A nanobody against the UPF0301 protein M9B40_02695

The starting design was a 125-residue nanobody that set all three CDR loops against a loop-rich surface of the UPF0301 protein M9B40_02695 from Pseudomonadota. All structures and binding outcomes described here were computed, not measured.

Target sequence: MSNQNFFVNKFLYFLDKNTEDFFHDSLIYIFEHDQNGALGIIINKTIDIGEDKIFSSLNIESLKNKSQKNLLNGGPVDIDKLFIIHNSDDKESLCVKNGLNLTSSMNVVKNIASGKFKGKYKLAIGYCGWDSGQLDEEIANNSWFVIEHLPNFVFELNAEEIIPYLSKELGYDLRQILNSKDTTKH

Starting design: EVQLVESGGGLVQPGGSLTLSCAASGFIFEIYIMAWYRQAPGKKRELVAGIYPDGGTKYMDSVKGRFTISRDNAKNSVYLQMNSLRAEDTAVYYCATGKTASTRFLLDESEMDLWGQGTLVTVSS

The two are predicted to dock like this:
């Protein structure tokens, strides 16, 4: 089976027995996967930082009474960089077919802050990066459970609601998947 | 100015307790992984504990159950509560953080690009 873009538009749930791993209980959406590597965003974890603190740190005026949602902890790479996950048409975004769009455009950030952005979005700090062949190796070594699911729930649910939701949709508890050795070997 | 300043070190008897503090300034504290390292005389510097932005923690095996790392985002501070101290815990303790380039080894010493000057902890009978 070809690995070219194979995991784009899929979710990866980290399989670990070590609860101290950074990626423990992390669900990652994959935006890119090719011969140069892969890029994803953690969608079920937040940072204790509201959108308003980010807008003011960037000297961006925002609407009064705008909701103060916490940002996603998108991953450990480039933690000083803001990303927008969204579903709007935007020519400067990385667009995943039938999936989510990603941008770091400051124009999009300003439109969000001013209420001019049309569509759904979540803000994230940092991302998950894999070098050439790294994600393929980790999948082959059973480091990730691959989930194919329509991604619109990312905008409809709070981060903490995502794993329970997906577990119900899949018919098994994602947080218990390593307790069943029969599911990992035959 | 970007800096980390440790405090709280001192002389303590075996079995005693000590709280180390690290005050951060000059960056958005909440998004950084924070860590405590220590270096005993004649030994390599080693990770003691780390704390992630989401509150998850990691400890070296020899301190599990005795040491607790915590963070207070409102005060831009990270703490190390050290209980049941032993002579082998004697070291200079360093607060550290960094921007990582790798998703594999986030608390590796080579990923840390900002260090405090250290605070000495001496455990002596």
């Amino acid at each position: 089976m070809s690995n070219q873009n194979f995991f784009v538009n899929k979710f990866l749930y980290f399989l670990d027995k070590n609860t101290e791993d950074f990626f423990h209980d992390s669900l990652i959406y994959i935006f890119e996967h090719d011969q140069n590597g892969a890029l994803g965003i953690i969608i079920n974890k937040t940072i204790d930082i509201g959108e308003d603190k980010i807008f003011s740190s960037l000297n961006i005026e925002s609407l009064k009474n705008k909701s103060q949602k916490n940002l996603l902890n998108g991953g450990p790479v480039d933690i000083d960089k803001l990303f927008i996950i969204h579903n709007s048409d935007d020519k400067e975004s990385l667009c995943v077919k039938n999936g989510l769009n990603l941008t770091s455009s400051m124009n999009v950030v300003k439109n969000i802050a001013s209420g001019k952005f049309k569509g759904k979005y979540k803000l994230a700090i940092g991302y998950c990066g894999w070098d050439s062949g790294q994600l393929d190796e980790e999948i082959a070594n059973n480091s990730w459970f691959v989930i194919e699911h329509l991604p619109n729930f990312v905008f409809e649910l709070n981060a903490e609601e995502i794993i329970p939701y997906l577990s119900k949709e899949l018919g098994y508890d994602l947080r218990q998947i390593l307790n069943s050795k029969d599911t990992t070997k035959h | 100015e970007v800096q980390l300043v440790e405090s709280g070190g001192g002389l303590v008897q075996p079995g005693g307790s000590l709280t180390l503090s690290c005050a951060a300034s000059g960056f958005i504290f909440e998004i950084y992984i924070m860590a405590w390292y220590r270096q005993a005389p004649g030994k390599k510097r080693e990770l003691v504990a780390g704390i992630y932005p989401d509150g998850g923690t990691k400890y070296m095996d020899s301190v599990k159950g005795r040491f607790t790392i915590s963070r207070d985002n409102a005060k831009n501070s990270v703490y190390l509560q050290m209980n049941s101290l032993r002579a082998e815990d004697t070291a200079v303790y360093y607060c550290a953080t960094g921007k990582t380039a790798s998703t594999r080894f986030l608390l590796d010493e080579s990923e840390m690009d900002l260090w405090g000057q250290g605070t000495l902890v001496t455990v002596s009978s």

Residues are numbered sequentially along each chain, not by an antibody scheme. CDR1 lay on a hydrophobic patch formed by target Ile47, Ile49, Ile79 and Ile125. CDR2 met the target loop from Glu20 to Phe22, while CDR3 reached across target Pro76 to the strand bearing Cys128 and Gly129. Each design was compared with the incumbent, the best design up to that point.

The first design combined Y52H and T100W and was flagged for a large predicted loss of affinity. Binder Tyr52 had hydrogen-bonded to the backbone of target Glu20 and rested against Asp21 and Phe22, while binder Thr100 had touched target Pro76. The variant could not be placed reliably. Histidine may have fallen short, or tryptophan may have crowded the proline, but the effects were not separable.

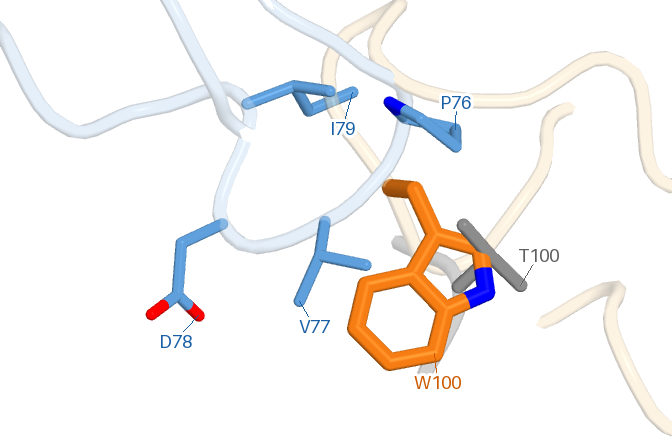
T100W laid onto the incumbent's pose near target Pro76 and Val77, with the old side chain gray, the new one orange and target residues blue. Each close-up shows one of several predicted models, with close polar atoms joined by dashes; a bond that most other predictions lack is treated as absent in the text.

With T103S, predicted binding held about level, and the incumbent stayed. Binder Thr103 had nestled against target Phe23, Pro76, Cys128 and Gly129 and hydrogen-bonded to the Gly129 backbone. Serine, a methyl group smaller, gave up the packing but kept the bond, which suggests that the polar contact mattered more.

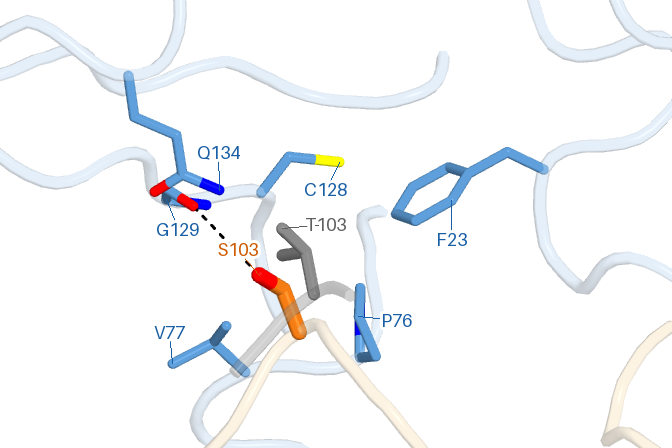
T103S among target Phe23, Pro76, Cys128 and Gly129.

The computed effect of I31L with D54R was strongly unfavorable. Binder Ile31 had fitted against target Ile47, Ile79 and Ile125, and binder Asp54 had formed a salt bridge with target Lys45. No dependable pose emerged. Arginine would put a positive charge beside that lysine, and leucine's different branching might suit the isoleucine patch less well.

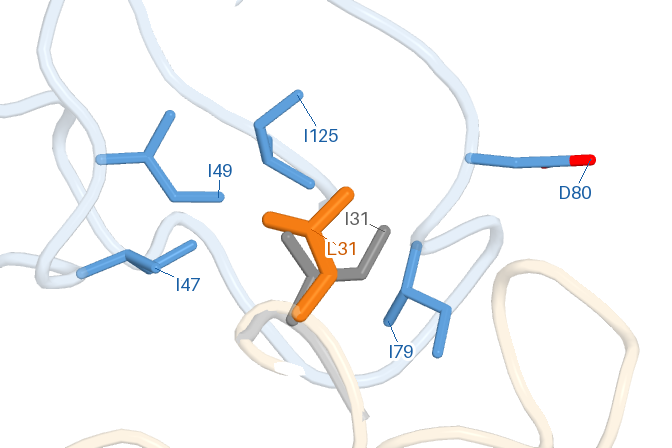
I31L laid onto the incumbent's pose beside target Ile47, Ile79 and Ile125.

Pairing I28F with T103F left predicted affinity severely compromised. Binder Ile28 had only grazed target Ile49 and Ser57, whereas binder Thr103 had sat closely against the target strand. The new contacts were uncertain, but a phenyl ring at 103 would add bulk and offer no side-chain hydrogen bond to target Gly129. The change at 28 may also have contributed.

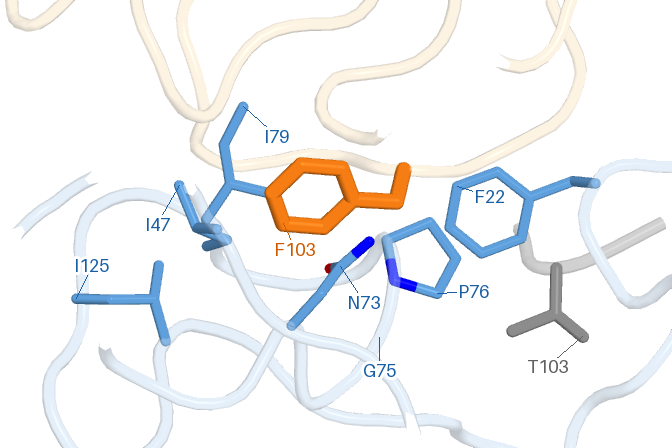
T103F laid onto the incumbent's pose, with target Phe22, Asn73, Pro76 and Ile79.

A design carrying D54Q, T57R and T103V was flagged for a predicted loss of affinity. Glutamine removed the charge that had paired with target Lys45, and valine kept the shape of binder Thr103 without its hydroxyl. Binder Thr57 had merely brushed target Glu20. With no trustworthy pose, the lost polar groups were only a plausible explanation.

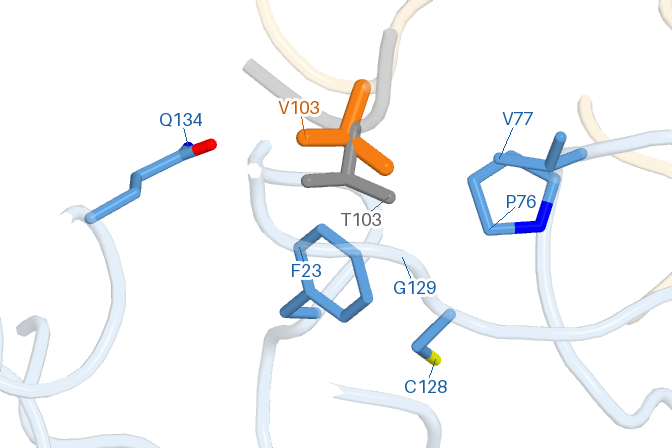
T103V near target Phe23, Pro76, Cys128 and Gly129.

With I31V, D54I and T103N together, modelled binding worsened sharply. Valine shortened the side chain on the target's isoleucine patch, isoleucine could not replace the salt bridge to target Lys45, and asparagine altered the group facing target Gly129. The binder's position was uncertain, and no single change could be blamed.

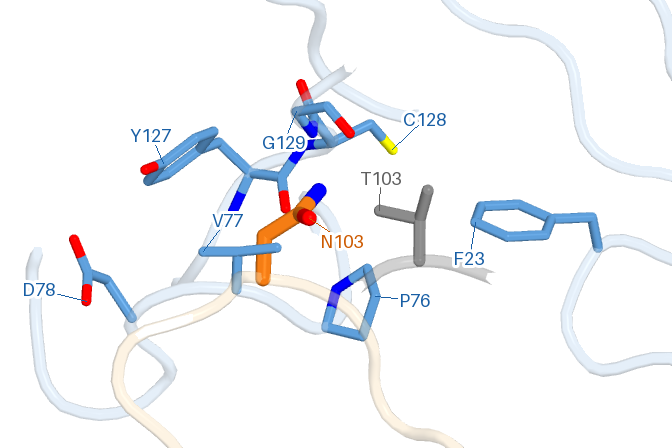
T103N laid onto the incumbent's pose near target Phe23, Pro76 and Gly129.

The predicted effect of Y32F with L106T was highly unfavorable. Binder Tyr32 had leaned on target Ile79, and binder Leu106 on target Phe22 and Pro76. No clear pose resulted. A small polar threonine probably suited those nonpolar rings poorly, although loss of the tyrosine hydroxyl could not be excluded as a cause.

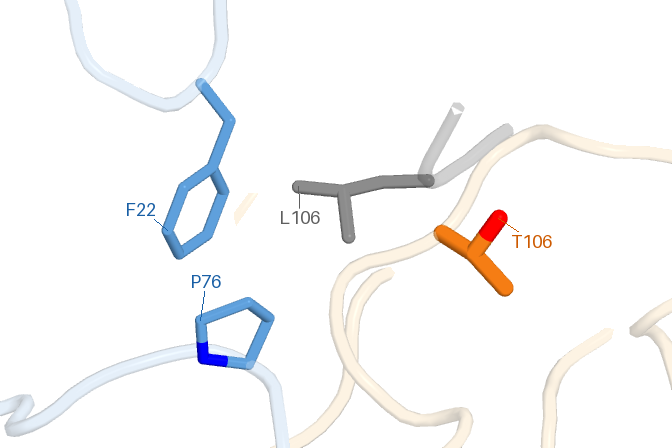
L106T laid onto the incumbent's pose beside target Phe22 and Pro76.

The combination of E30L, Y32I and R104H greatly compromised computed affinity. Binder Glu30 had touched target Ile49 and paired with Lys53, while binder Arg104 had lain along target Gln134 and paired with Glu137 and Glu138. The variant, which had no reliable placement, gave up these charged side chains along with the ring against target Ile79. Any of those losses might have mattered.

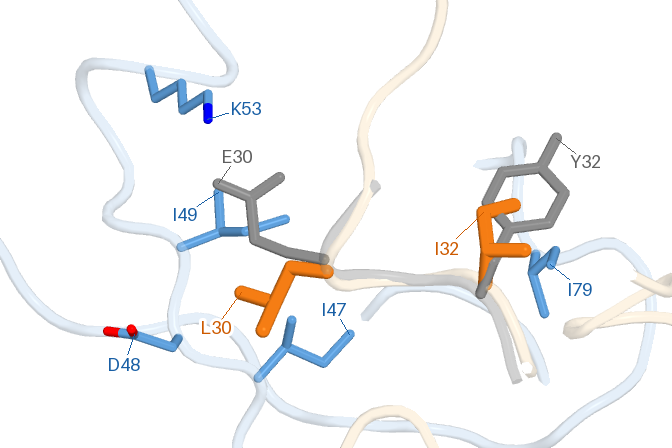
E30L and Y32I laid onto the incumbent's pose near target Ile49, Lys53 and Ile79.

A design with I31V, T100M and R104Y was flagged for a steep predicted fall in affinity. It trimmed the side chain on the isoleucine patch, lengthened the one beside target Pro76 and removed the positive charge facing target Glu137 and Glu138. Its pose was too uncertain to distinguish among these possible causes.

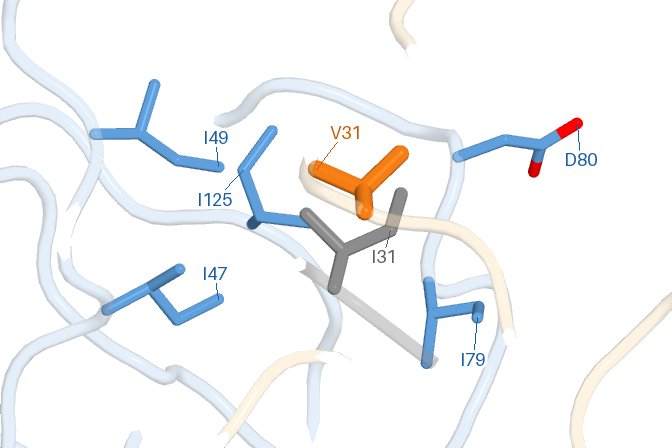
I31V beside target Ile47, Ile79 and Ile125.

With A101S, predicted binding improved, and this design became the incumbent. Binder Ala101 had made no steady contact, and serine only brushed target Val77, while the salt bridge from binder Arg104 to target Glu138 disappeared. The contacts did not explain the gain, though an effect on the shape of CDR3 was possible.

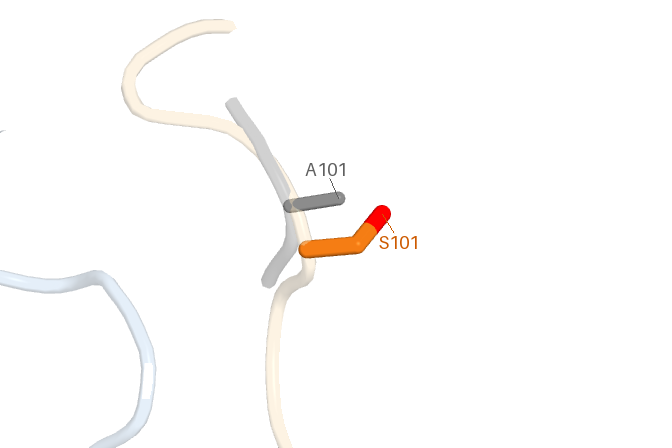
A101S, with no target residue close enough to be drawn.

On this Ser101 background, the computed effect of R104M was strongly unfavorable. In the incumbent, binder Arg104 had rested against target Gln134, and with methionine no secure pose was found. Methionine is long and flexible but lacks arginine's charge and hydrogen-bond donors, which probably mattered near this acidic part of the target.

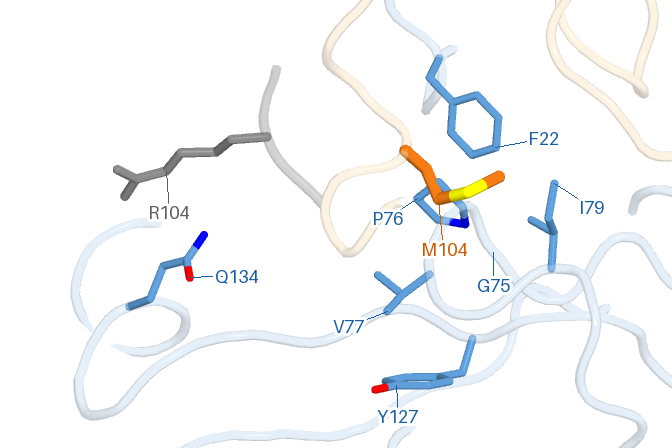
R104M laid onto the incumbent's pose, with target Pro76, Val77, Tyr127 and Gln134.

The change S101G left predicted affinity compromised. Glycine still grazed target Val77, but binder Lys99 lost its packing against target Asp80, and binder Thr103 lost its contact with target Phe23 and its bond to the Gly129 backbone. Glycine's flexibility may have loosened the neighboring parts of CDR3, and serine was retained.

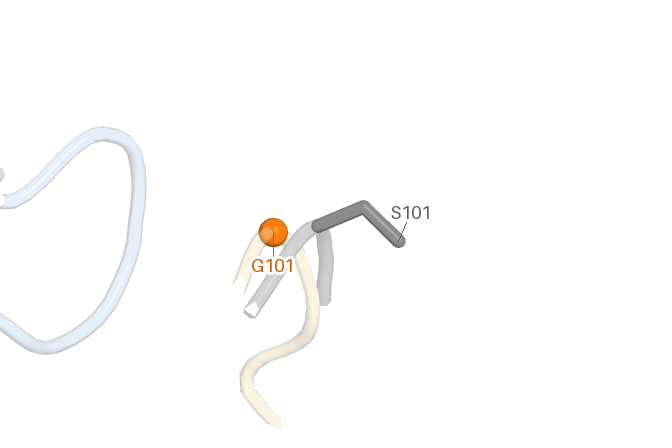
S101G, with no target residue near enough to appear.

The design with L106R was flagged for a large predicted loss of affinity. Binder Leu106 had covered target Phe22 and Pro76, and the arginine variant could not be positioned with confidence. A long, charged side chain was probably costly to accommodate on that nonpolar surface.

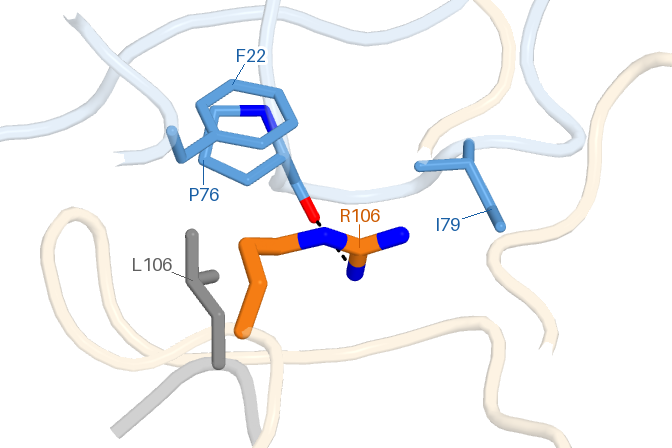
L106R near target Phe22, Pro76 and Ile79.

With Y52D, P53Q and G98R, modelled binding worsened greatly. Aspartate replaced the ring on target Phe22 with a negative charge near target Glu20 and Asp21. Binder Pro53 had lightly touched target Phe22, Ile47 and Asn73, and binder Gly98 had skimmed target Ile79. No settled pose emerged, leaving repulsion, crowding and altered loop shape all possible.

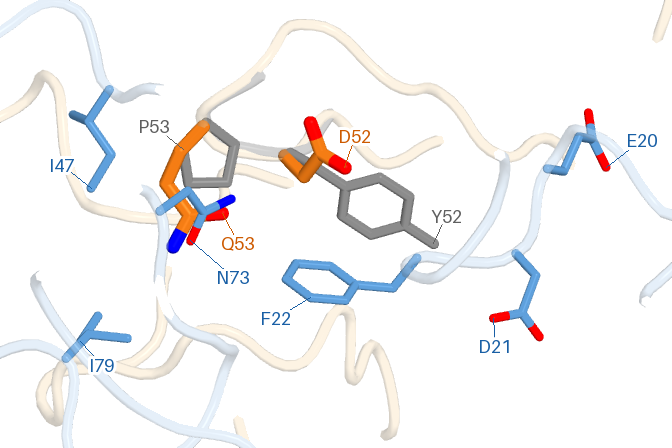
Y52D and P53Q laid onto the incumbent's pose near target Glu20, Asp21, Phe22 and Ile47.

The predicted effect of Y52L alone was also strongly unfavorable. Leucine kept hydrophobic character but offered neither a flat ring for target Phe22 nor a hydroxyl for the backbone of target Glu20. Its own contacts were uncertain, but the result suggested that hydrophobicity alone was insufficient here.

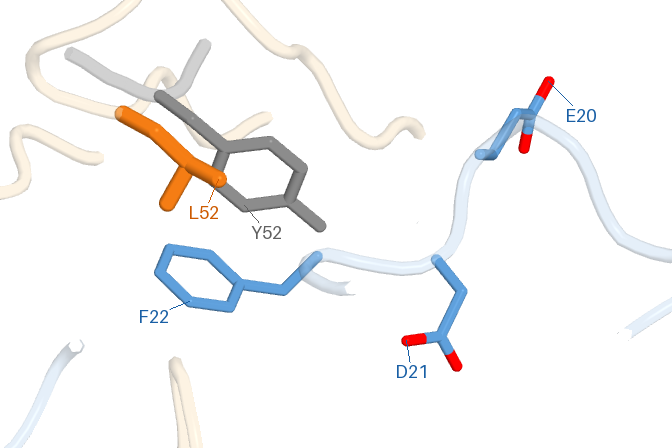
Y52L beside target Glu20, Asp21 and Phe22.

Combining S102N with L106V improved computed affinity, and both changes joined Ser101 in a new incumbent. Binder Ser102 had hardly reached target Val77, whereas asparagine hydrogen-bonded to target Asp131 and Gln134. Binder Arg104 also gained a bond to target Gln134, and binder Val106 preserved the packing against target Phe22 and Pro76. The added polar contacts offered a plausible explanation, but neither change was tested alone.

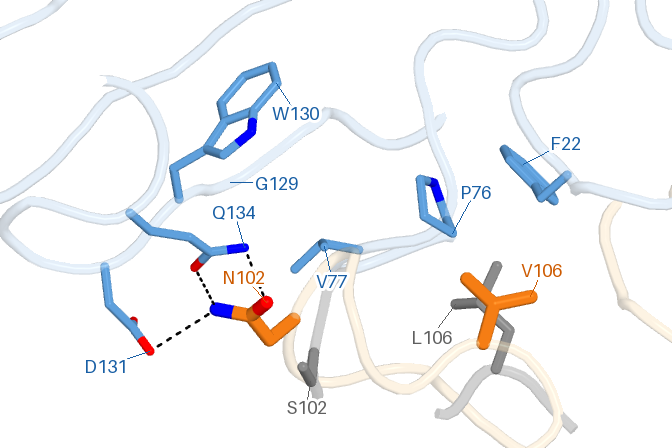
L106V and S102N with target Phe22, Pro76, Asp131 and Gln134.

With N102S, T103N and S110D, predicted binding improved again. Returning binder position 102 to serine reduced its bonds with target Asp131 and Gln134 to glancing contacts. Binder Asn103 kept the bond to the target Gly129 backbone and the packing against Phe23, Cys128 and Gly129, but lost threonine's contact with target Pro76 and its bond to Gln134. Binder position 110 made no steady contact before or after. The contacts did not account for the gain, and no single change could take the credit.

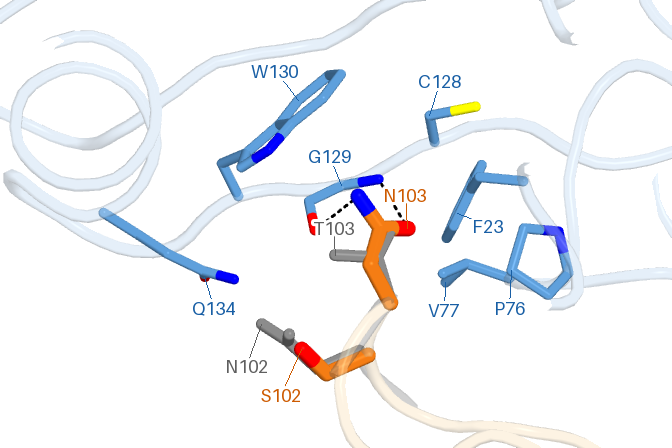
T103N and N102S near target Phe23, Cys128, Gly129 and Gln134.

This last design was the best of the series. It differed from the start by A101S, T103N, L106V and S110D, ranked far above it in predicted binding, and had a confidently modelled interface.

Final design: EVQLVESGGGLVQPGGSLTLSCAASGFIFEIYIMAWYRQAPGKKRELVAGIYPDGGTKYMDSVKGRFTISRDNAKNSVYLQMNSLRAEDTAVYYCATGKTSSNRFVLDEDEMDLWGQGTLVTVSS

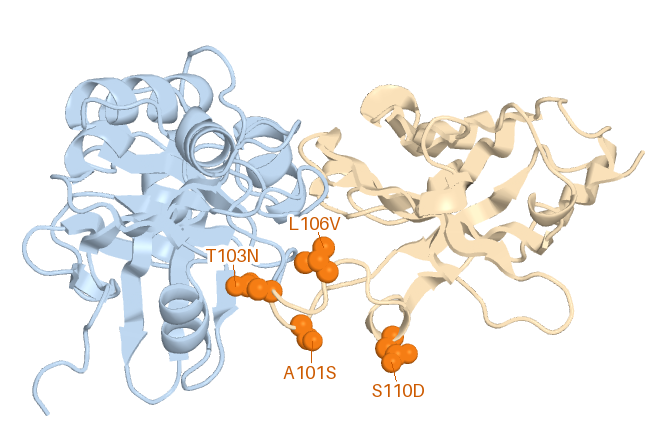
The whole final complex, with the target pale blue, the binder pale orange and side chains that differ from the start as orange spheres.

Against this target, the predictions favored nonpolar packing supported by complementary charges. In the final model, binder Ile31 and Tyr32 covered the isoleucine patch, and binder Ile33, Tyr52 and Val106 gathered around target Phe22. Binder Glu30, Asp54, Lys64 and Lys99 paired with target Lys53, Lys45, Glu20 and Asp80, respectively, although these pairings were never tested singly. The clearest preferences were for tyrosine at binder position 52 and arginine at 104, which ended up paired with target Asp131 and hydrogen-bonded to Gln134.

Elsewhere in CDR3, the predictions favored serine over alanine or glycine at 101, leucine or valine at 106, and a small polar residue at 103 able to bond to the target Gly129 backbone. They argued directly against leucine at binder position 52, glycine at 101, methionine at 104 and arginine at 106. More tentatively, since those changes came in combinations, they disfavored large rings at 100 or 103, reshaping the side chain at 31, and removing the acids at 30 and 54.